Q: The target is a DUF1877 family protein from Actinomycetes: MSLIVQAFVVEEDGTERDLDPPKPGGDLAGFEEWRKTVWGSAAVQALGAYWFPLLASGNPLTVPPHAVPELLEECALLRTHLDAIAPQADQWHTREWYVDALSKRLSNIKAVAEQALHAGGGVYFW

The starting design is a 65-residue minibinder: DVFALHRQLKRFIMQGEKKAFRKEFDDFVIALANLPDTEEYKEDKEILLFDMKEFYKKYLKLPPD

Backbone model:
């Protein structure tokens, strides 16, 4: 199963409305197993991230509008440490494939967070 | 579009909407087959192919409601 990331806005009546992804496929945040092995890994925790490690629970994660700048800071932090957090090669893919895929999924998360920031909304992982 | 269908199928699974899932799964398979094998989409396509197999294995084989 794949992890999905979307921006949302809070309507006048308090309901949340999901925004369309910034581009086709821009909602793909990697495999669900990456919640524990990548985004919520010991390496990411050791970097001092707060929001990404919460994905390890397997629960849906809401980043409220006021915290979106913090999520963006974490995207920048993880960007500079891709080699440290990327999965190792396995029977399906090389390490280079995983580093590239991680880079693309992190860019998706960043773009969704930027969309949320400009709309005054939040970010939802599910 | 294939990405919207993918999200909707995942949502149906999370909500337990088995009839809606079964109805929309064939549309997803067709849309995925039509997604170009370009540099832009090839990693996306691998992710969606992985999920298609998981959707089939775990959720399509369940009996209808």
């Amino acid at each position: 199963m794949s992890l999905i990331v979307q921006a949302f806005v809070v309507e006048e009546d308090g309901t949340e409305r999901d925004l369309d992804p910034p581009k086709p496929g821009g909602d793909l945040a990697g495999f669900e197993e990456w919640r524990k092995t990548v985004w919520g890994s010991a390496a990411v925790q050791a970097l001092g991230a707060y929001w990404f490690p919460l994905l390890a629970s397997g629960n849906p994660l809401t980043v409220p509008p006021h915290a979106v700048p913090e999520l963006l800071e974490e995207c920048a932090l993880l960007r500079t440490h891709l080699d440290a957090i990327a999965p190792q090669a396995d029977q399906w893919h090389t390490r280079e494939w995983y580093v590239d895929a991680l880079s693309k999924r992190l860019s998706n998360i960043k773009a969704v967070a930027e969309q949320a920031l400009h709309a005054g909304g939040g970010v939802y992982f599910w | 579009d294939v990405f919207a269908l993918h999200r909707q199928l995942k949502r149906f699974i999370m909500q337990g909407e088995k009839k809606a899932f079964r109805k929309e799964f064939d549309d997803f398979v067709i849309a995925l087959a039509n997604l170009p094998d370009t540099e832009e989409y090839k990693e996306d396509k691998e992710i969606l192919l992985f999920d298609m197999k998981e959707f089939y294995k775990k959720y399509l084989k369940l009996p209808p409601d």

Where do they meet?

A: Binder helix 1 lies against target I4, W126 and the loop around D27. Binder helix 3 meets target M1, S2, L28, F31 and the helix carrying W97 to R105. All structures and binding changes come from a prediction model's assessment of each variant's interface, not from measurement.

Q: What do R7->Q and D51->L do to the binder?

A: Together they bring a large predicted loss. R7, on helix 1, forms a salt bridge with target D27 and rests against target I4, P21 and W126. D51, on helix 3, hydrogen-bonds to target S2. The variant cannot be placed reliably, so its contacts are unknown, and neither substitution can be blamed alone.

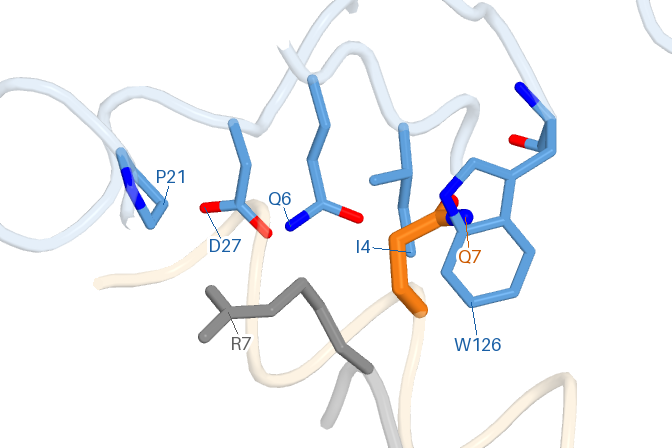
R7->Q is overlaid on the earlier pose near target D27 and W126, with the old side chain gray, the new one orange and target residues blue. Only one of the repeated predictions is pictured each time, with dashes for its possible hydrogen bonds; a bond that most other predictions lack is treated as absent in the text.

Q: What about K10->Y on helix 1?

A: It is predicted to bind far worse. Lysine pairs with target E32 and hydrogen-bonds to the backbone of target S2 and W126. Tyrosine keeps the S2 bond and touches target M1 and I4, but loses the other polar links, which probably need lysine's charged tip.

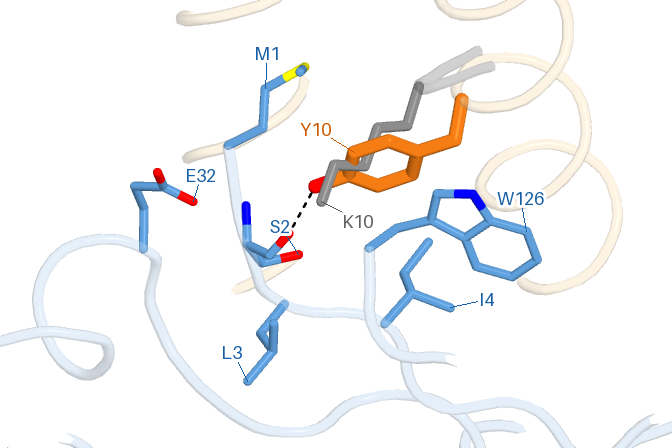
K10->Y is shown with target S2, E32 and W126.

Q: And D44->W on helix 3?

A: Predicted binding is about the same. The salt bridge to target R105 goes, while the ring lies against target G25 and L28. Binder E43 picks up the pairing with R105, which may compensate. The starting design remains the current lead.

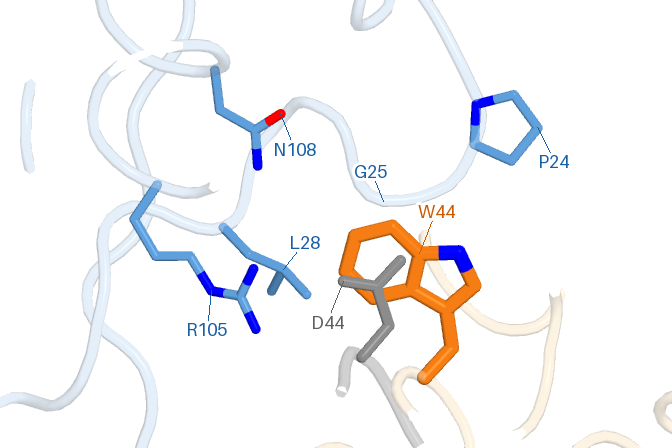
D44->W appears beside target G25, L28 and R105.

Q: How does R7->H fare?

A: It gives a predicted loss. Histidine hydrogen-bonds to target D27 and still meets target W126, but gives up the salt bridge and the packing against target I4 and P21. Arginine's reach and charge both seem useful.

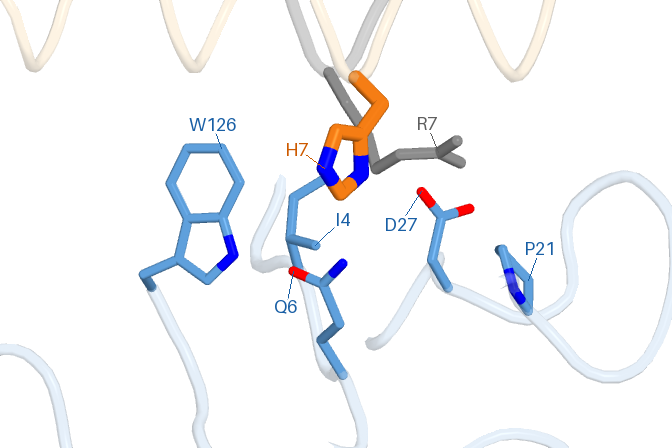
R7->H is shown with target I4, P21, D27 and W126.

Q: Suppose D44->Y comes with I47->Y?

A: That helix 3 pair is predicted to bind worse. Y44 touches target G25 and L28 without bridging to target R105. Y47 keeps isoleucine's contacts with target F31 and R105 and adds target L28 and G30. However, binder E43 and E46 lose touch with target W97, so the rings may shift the helix.

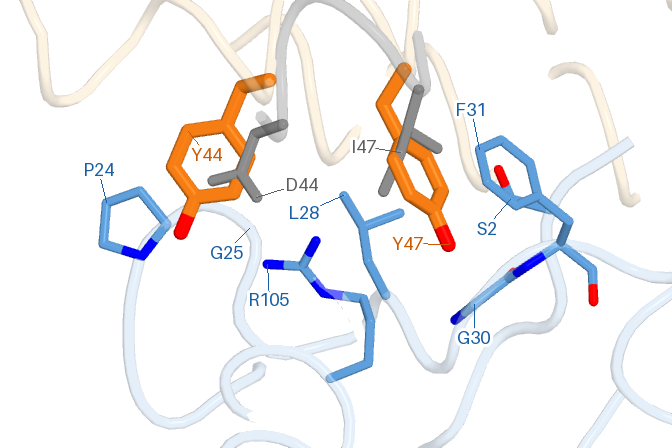
I47->Y and D44->Y appear with target L28, F31 and R105.

Q: What happens with K10->L?

A: There is little predicted change, and it is not kept. Leucine loses all of lysine's polar links but nestles against target M1, I4 and W126. Hydrophobic packing may make up the difference, though the contacts do not fully explain why tyrosine does so much worse.

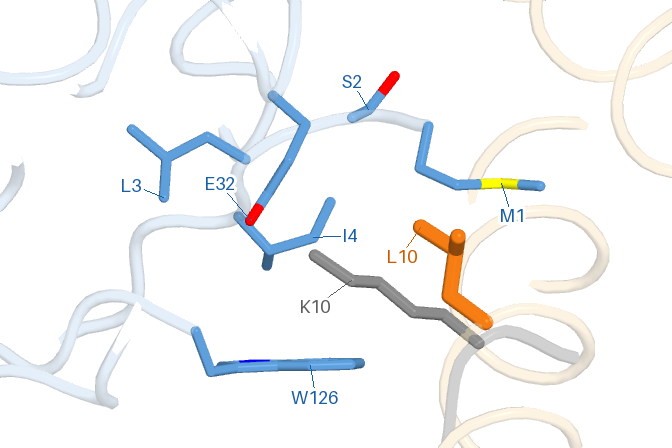
K10->L is shown with target M1, I4 and W126.

Q: And E39->D, on helix 3?

A: This is a predicted gain, and it becomes the current lead. Glutamate only grazes target K104, and the shorter aspartate has no stable target contact. Elsewhere, binder K58 replaces binder Y59 against target M1, but the contacts offer no clear explanation.

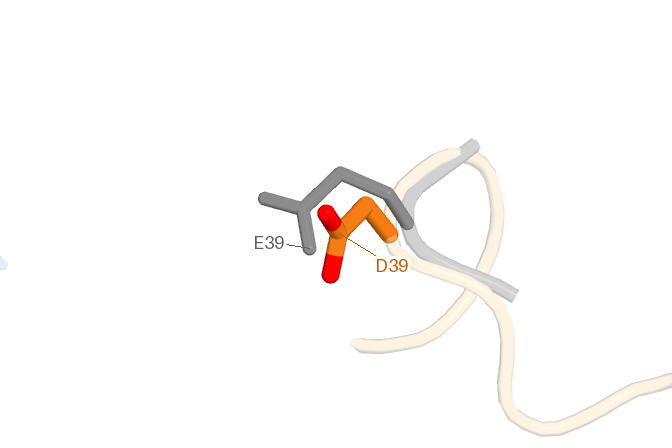
E39->D is shown with no target residue close enough to draw.

Q: With D39 carried forward, what does F50->E do?

A: It leaves predicted binding roughly level and is not kept. This helix 3 position loses its contact with target F31, while binder E54 gains a hydrogen bond to the backbone of target M1. The ring appears dispensable.

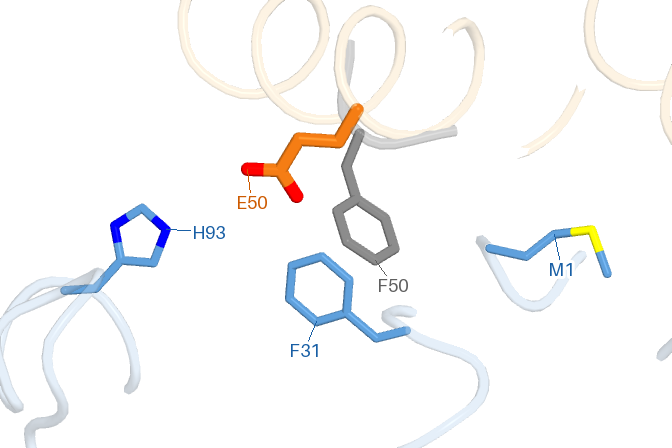
F50->E appears with target M1, F31 and H93.

Q: What comes of E40->R?

A: A predicted loss follows. In the current lead, the backbone of this helix 3 residue hydrogen-bonds to target K104. Arginine instead bonds to the backbone of target P24 and lies against target K23, where the positive charges may repel.

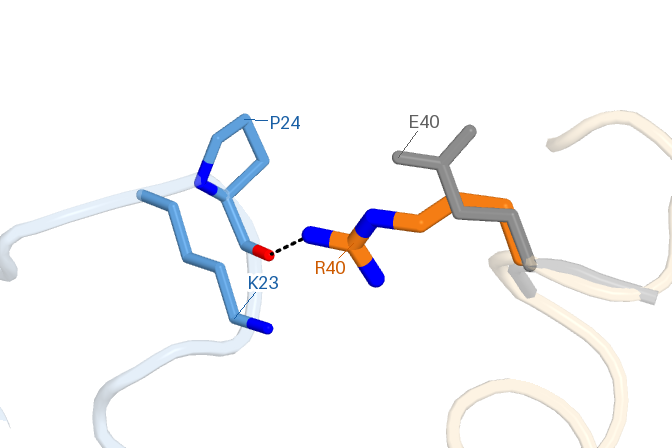
E40->R is shown beside target K23 and P24.

Q: How about E40->W with E43->R, also on helix 3?

A: The variant is predicted to bind worse. W40 preserves the backbone bond to target K104. R43 stays on target W97, loses target A101, and turns a like-charge encounter with target D100 into a salt bridge. That looks favorable on balance, so the contacts leave this result unexplained.

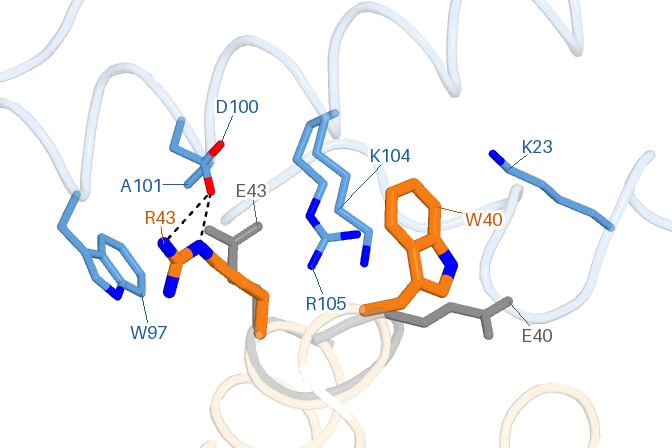
E43->R and E40->W appear with target W97, D100 and K104.

Q: What if the step is R7->L and D51->T?

A: The predicted loss is large, with no dependable binding arrangement. Leucine cannot form a salt bridge with target D27, and threonine may not reproduce aspartate's hydrogen bonds to target S2. Their separate effects are unknown.

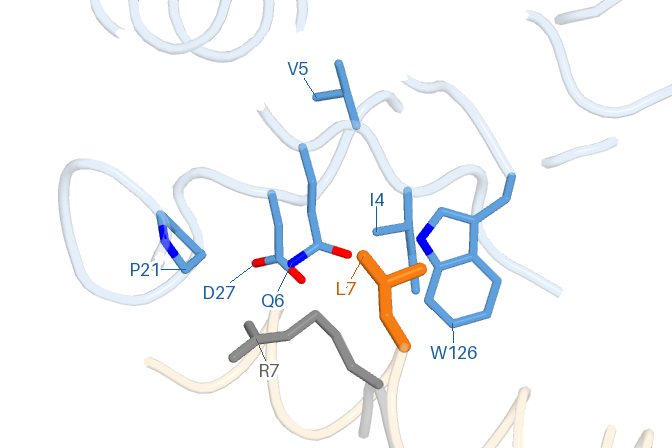
R7->L is overlaid on the earlier pose near target I4, P21 and D27.

Q: And D44->T with F55->D?

A: They are predicted to bind worse than the current lead. There, D44 touches target L28 and pairs with target K104 and R105, whereas threonine holds no lasting contact. Farther along helix 3, F55 rests on target M1, which aspartate hardly reaches. Either the missing charge pairs or the missing hydrophobic cover could matter.

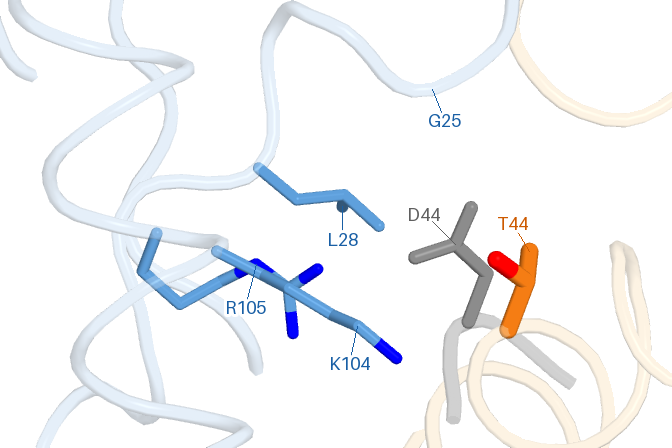
D44->T is shown with target L28, K104 and R105.

Q: What do E46->D and D51->L give?

A: They give a large predicted loss, and the binder's placement is uncertain. E46, on helix 3, hydrogen-bonds to target H93 and leans on target W97, which a shorter side chain may miss. Leucine at 51 has no side-chain oxygen to bond with target S2.

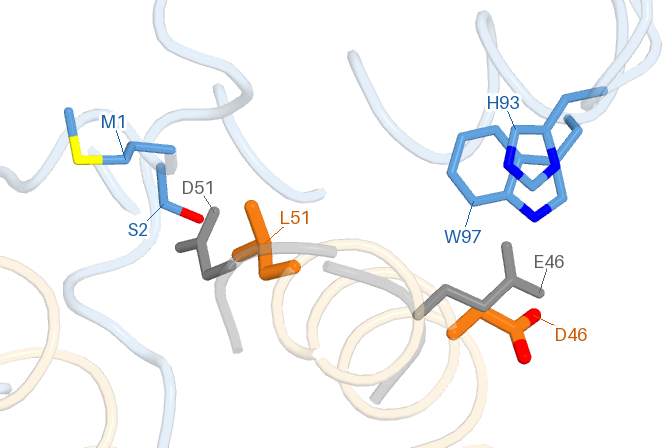
D51->L and E46->D appear with target M1, S2, H93 and W97.

Q: How does D44->Y do on its own?

A: Predicted binding is essentially unchanged, so the current lead stays. Tyrosine trades the salt bridges for a hydrogen bond to the backbone of target P24, and lies along target G25 and L28. As with tryptophan, contact with this loop may offset the lost charge.

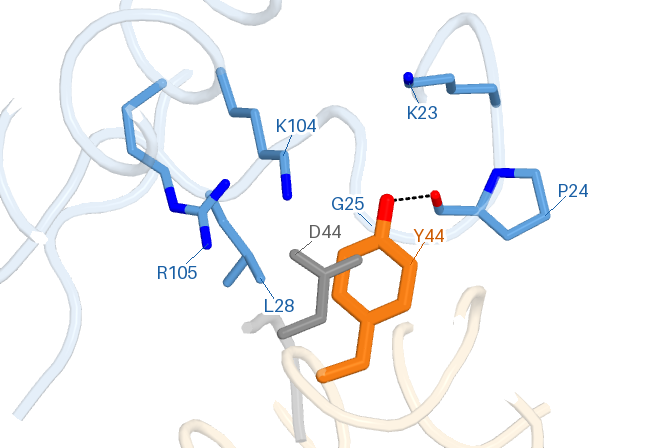
D44->Y is shown with target P24, G25 and L28.

Q: What about F3->R with K10->M?

A: This helix 1 pair is predicted to bind far worse, with no trustworthy pose. F3 covers target P24, G25 and L28, a largely nonpolar patch that may suit arginine poorly. Methionine cannot pair with target E32, although the earlier leucine result suggests that bridge is not essential.

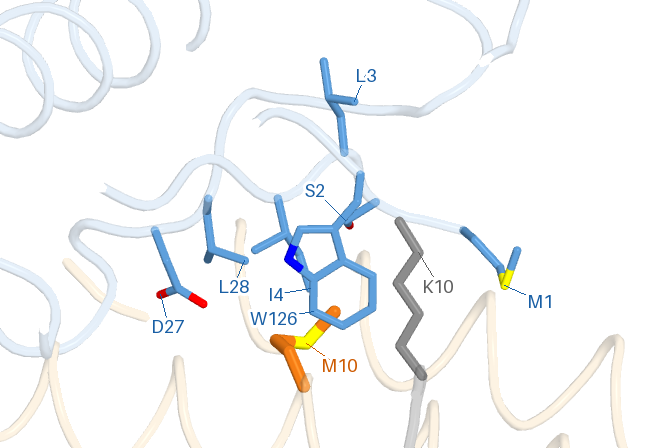
K10->M is overlaid on the earlier pose near target S2, I4 and W126.

Q: And K10->Y with F55->L?

A: The result is a large predicted loss. Y10 touches target M1, I4 and W126 without any of lysine's polar links, while L55 still meets target M1. Tyrosine is the likelier cause, given its earlier effect alone.

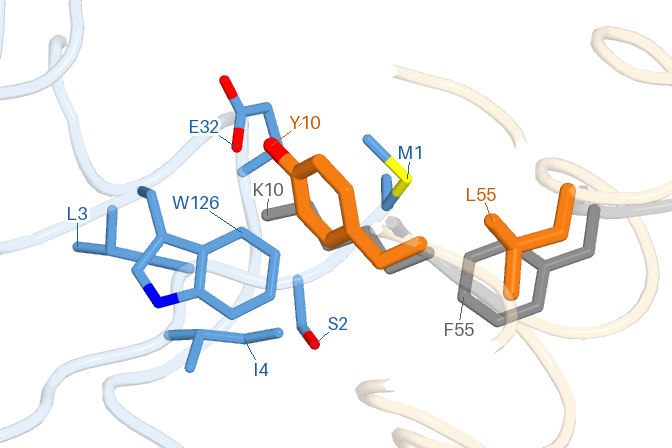
K10->Y and F55->L appear with target M1, I4, E32 and W126.

Q: What happens with E43->T and K58->I?

A: This helix 3 pair is predicted to bind better and becomes the current lead. Threonine fits against target W97, D100 and A101 without putting a negative charge beside D100. Isoleucine keeps lysine's contact with target M1 using a wholly nonpolar side chain. Binder H6 also gains a hydrogen bond to target S2, and the backbone of binder D39 gains one to target K104. Either substitution, or both, could be responsible.

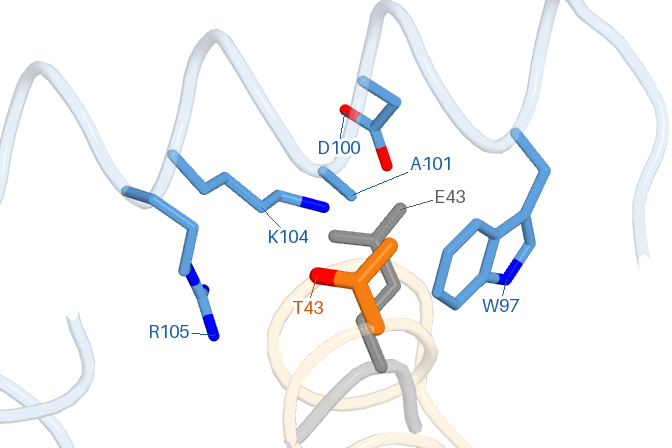
E43->T is shown with target W97, D100 and A101.

Q: Which design is best overall?

A: The one carrying E39->D, E43->T and K58->I, which has a confidently modelled interface and is predicted to bind far better than the start: DVFALHRQLKRFIMQGEKKAFRKEFDDFVIALANLPDTDEYKTDKEILLFDMKEFYKIYLKLPPD

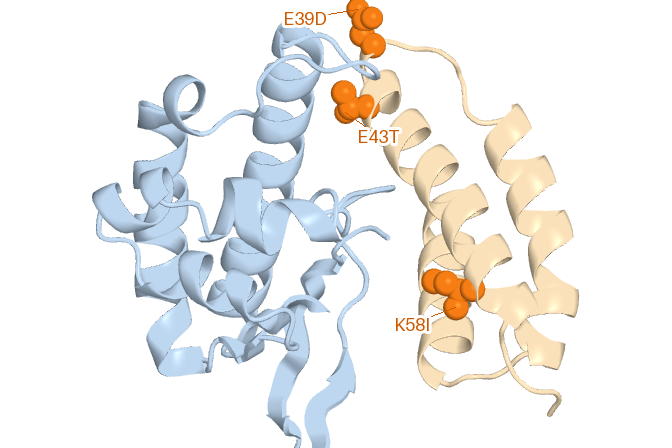
The final complex shows the target in pale blue and the binder in pale orange, with side chains that differ from the start as orange spheres.

Q: So what does this target want from a binder?

A: On binder helix 1, the predictions favor arginine at 7, reaching target D27, and lysine at 10, linking target E32 with nearby backbone. Leucine is tolerated at 10, but tyrosine there and histidine at 7 are best avoided. They also favor keeping binder D51 against target S2 and binder F3 on the target loop around G25, though those large losses come only from paired substitutions.

On helix 3, the favored design has aspartate at 39, a small neutral residue at 43 beside target D100, and hydrophobic residues at 55 and 58 around target M1. It retains binder E46 by target H93 and binder I47 on target F31. Except for 39, that evidence also comes from pairs. Binder position 44 accepts aspartate or a large aromatic ring, and 50 tolerates glutamate, while arginine at 40, near target K23, is disfavored.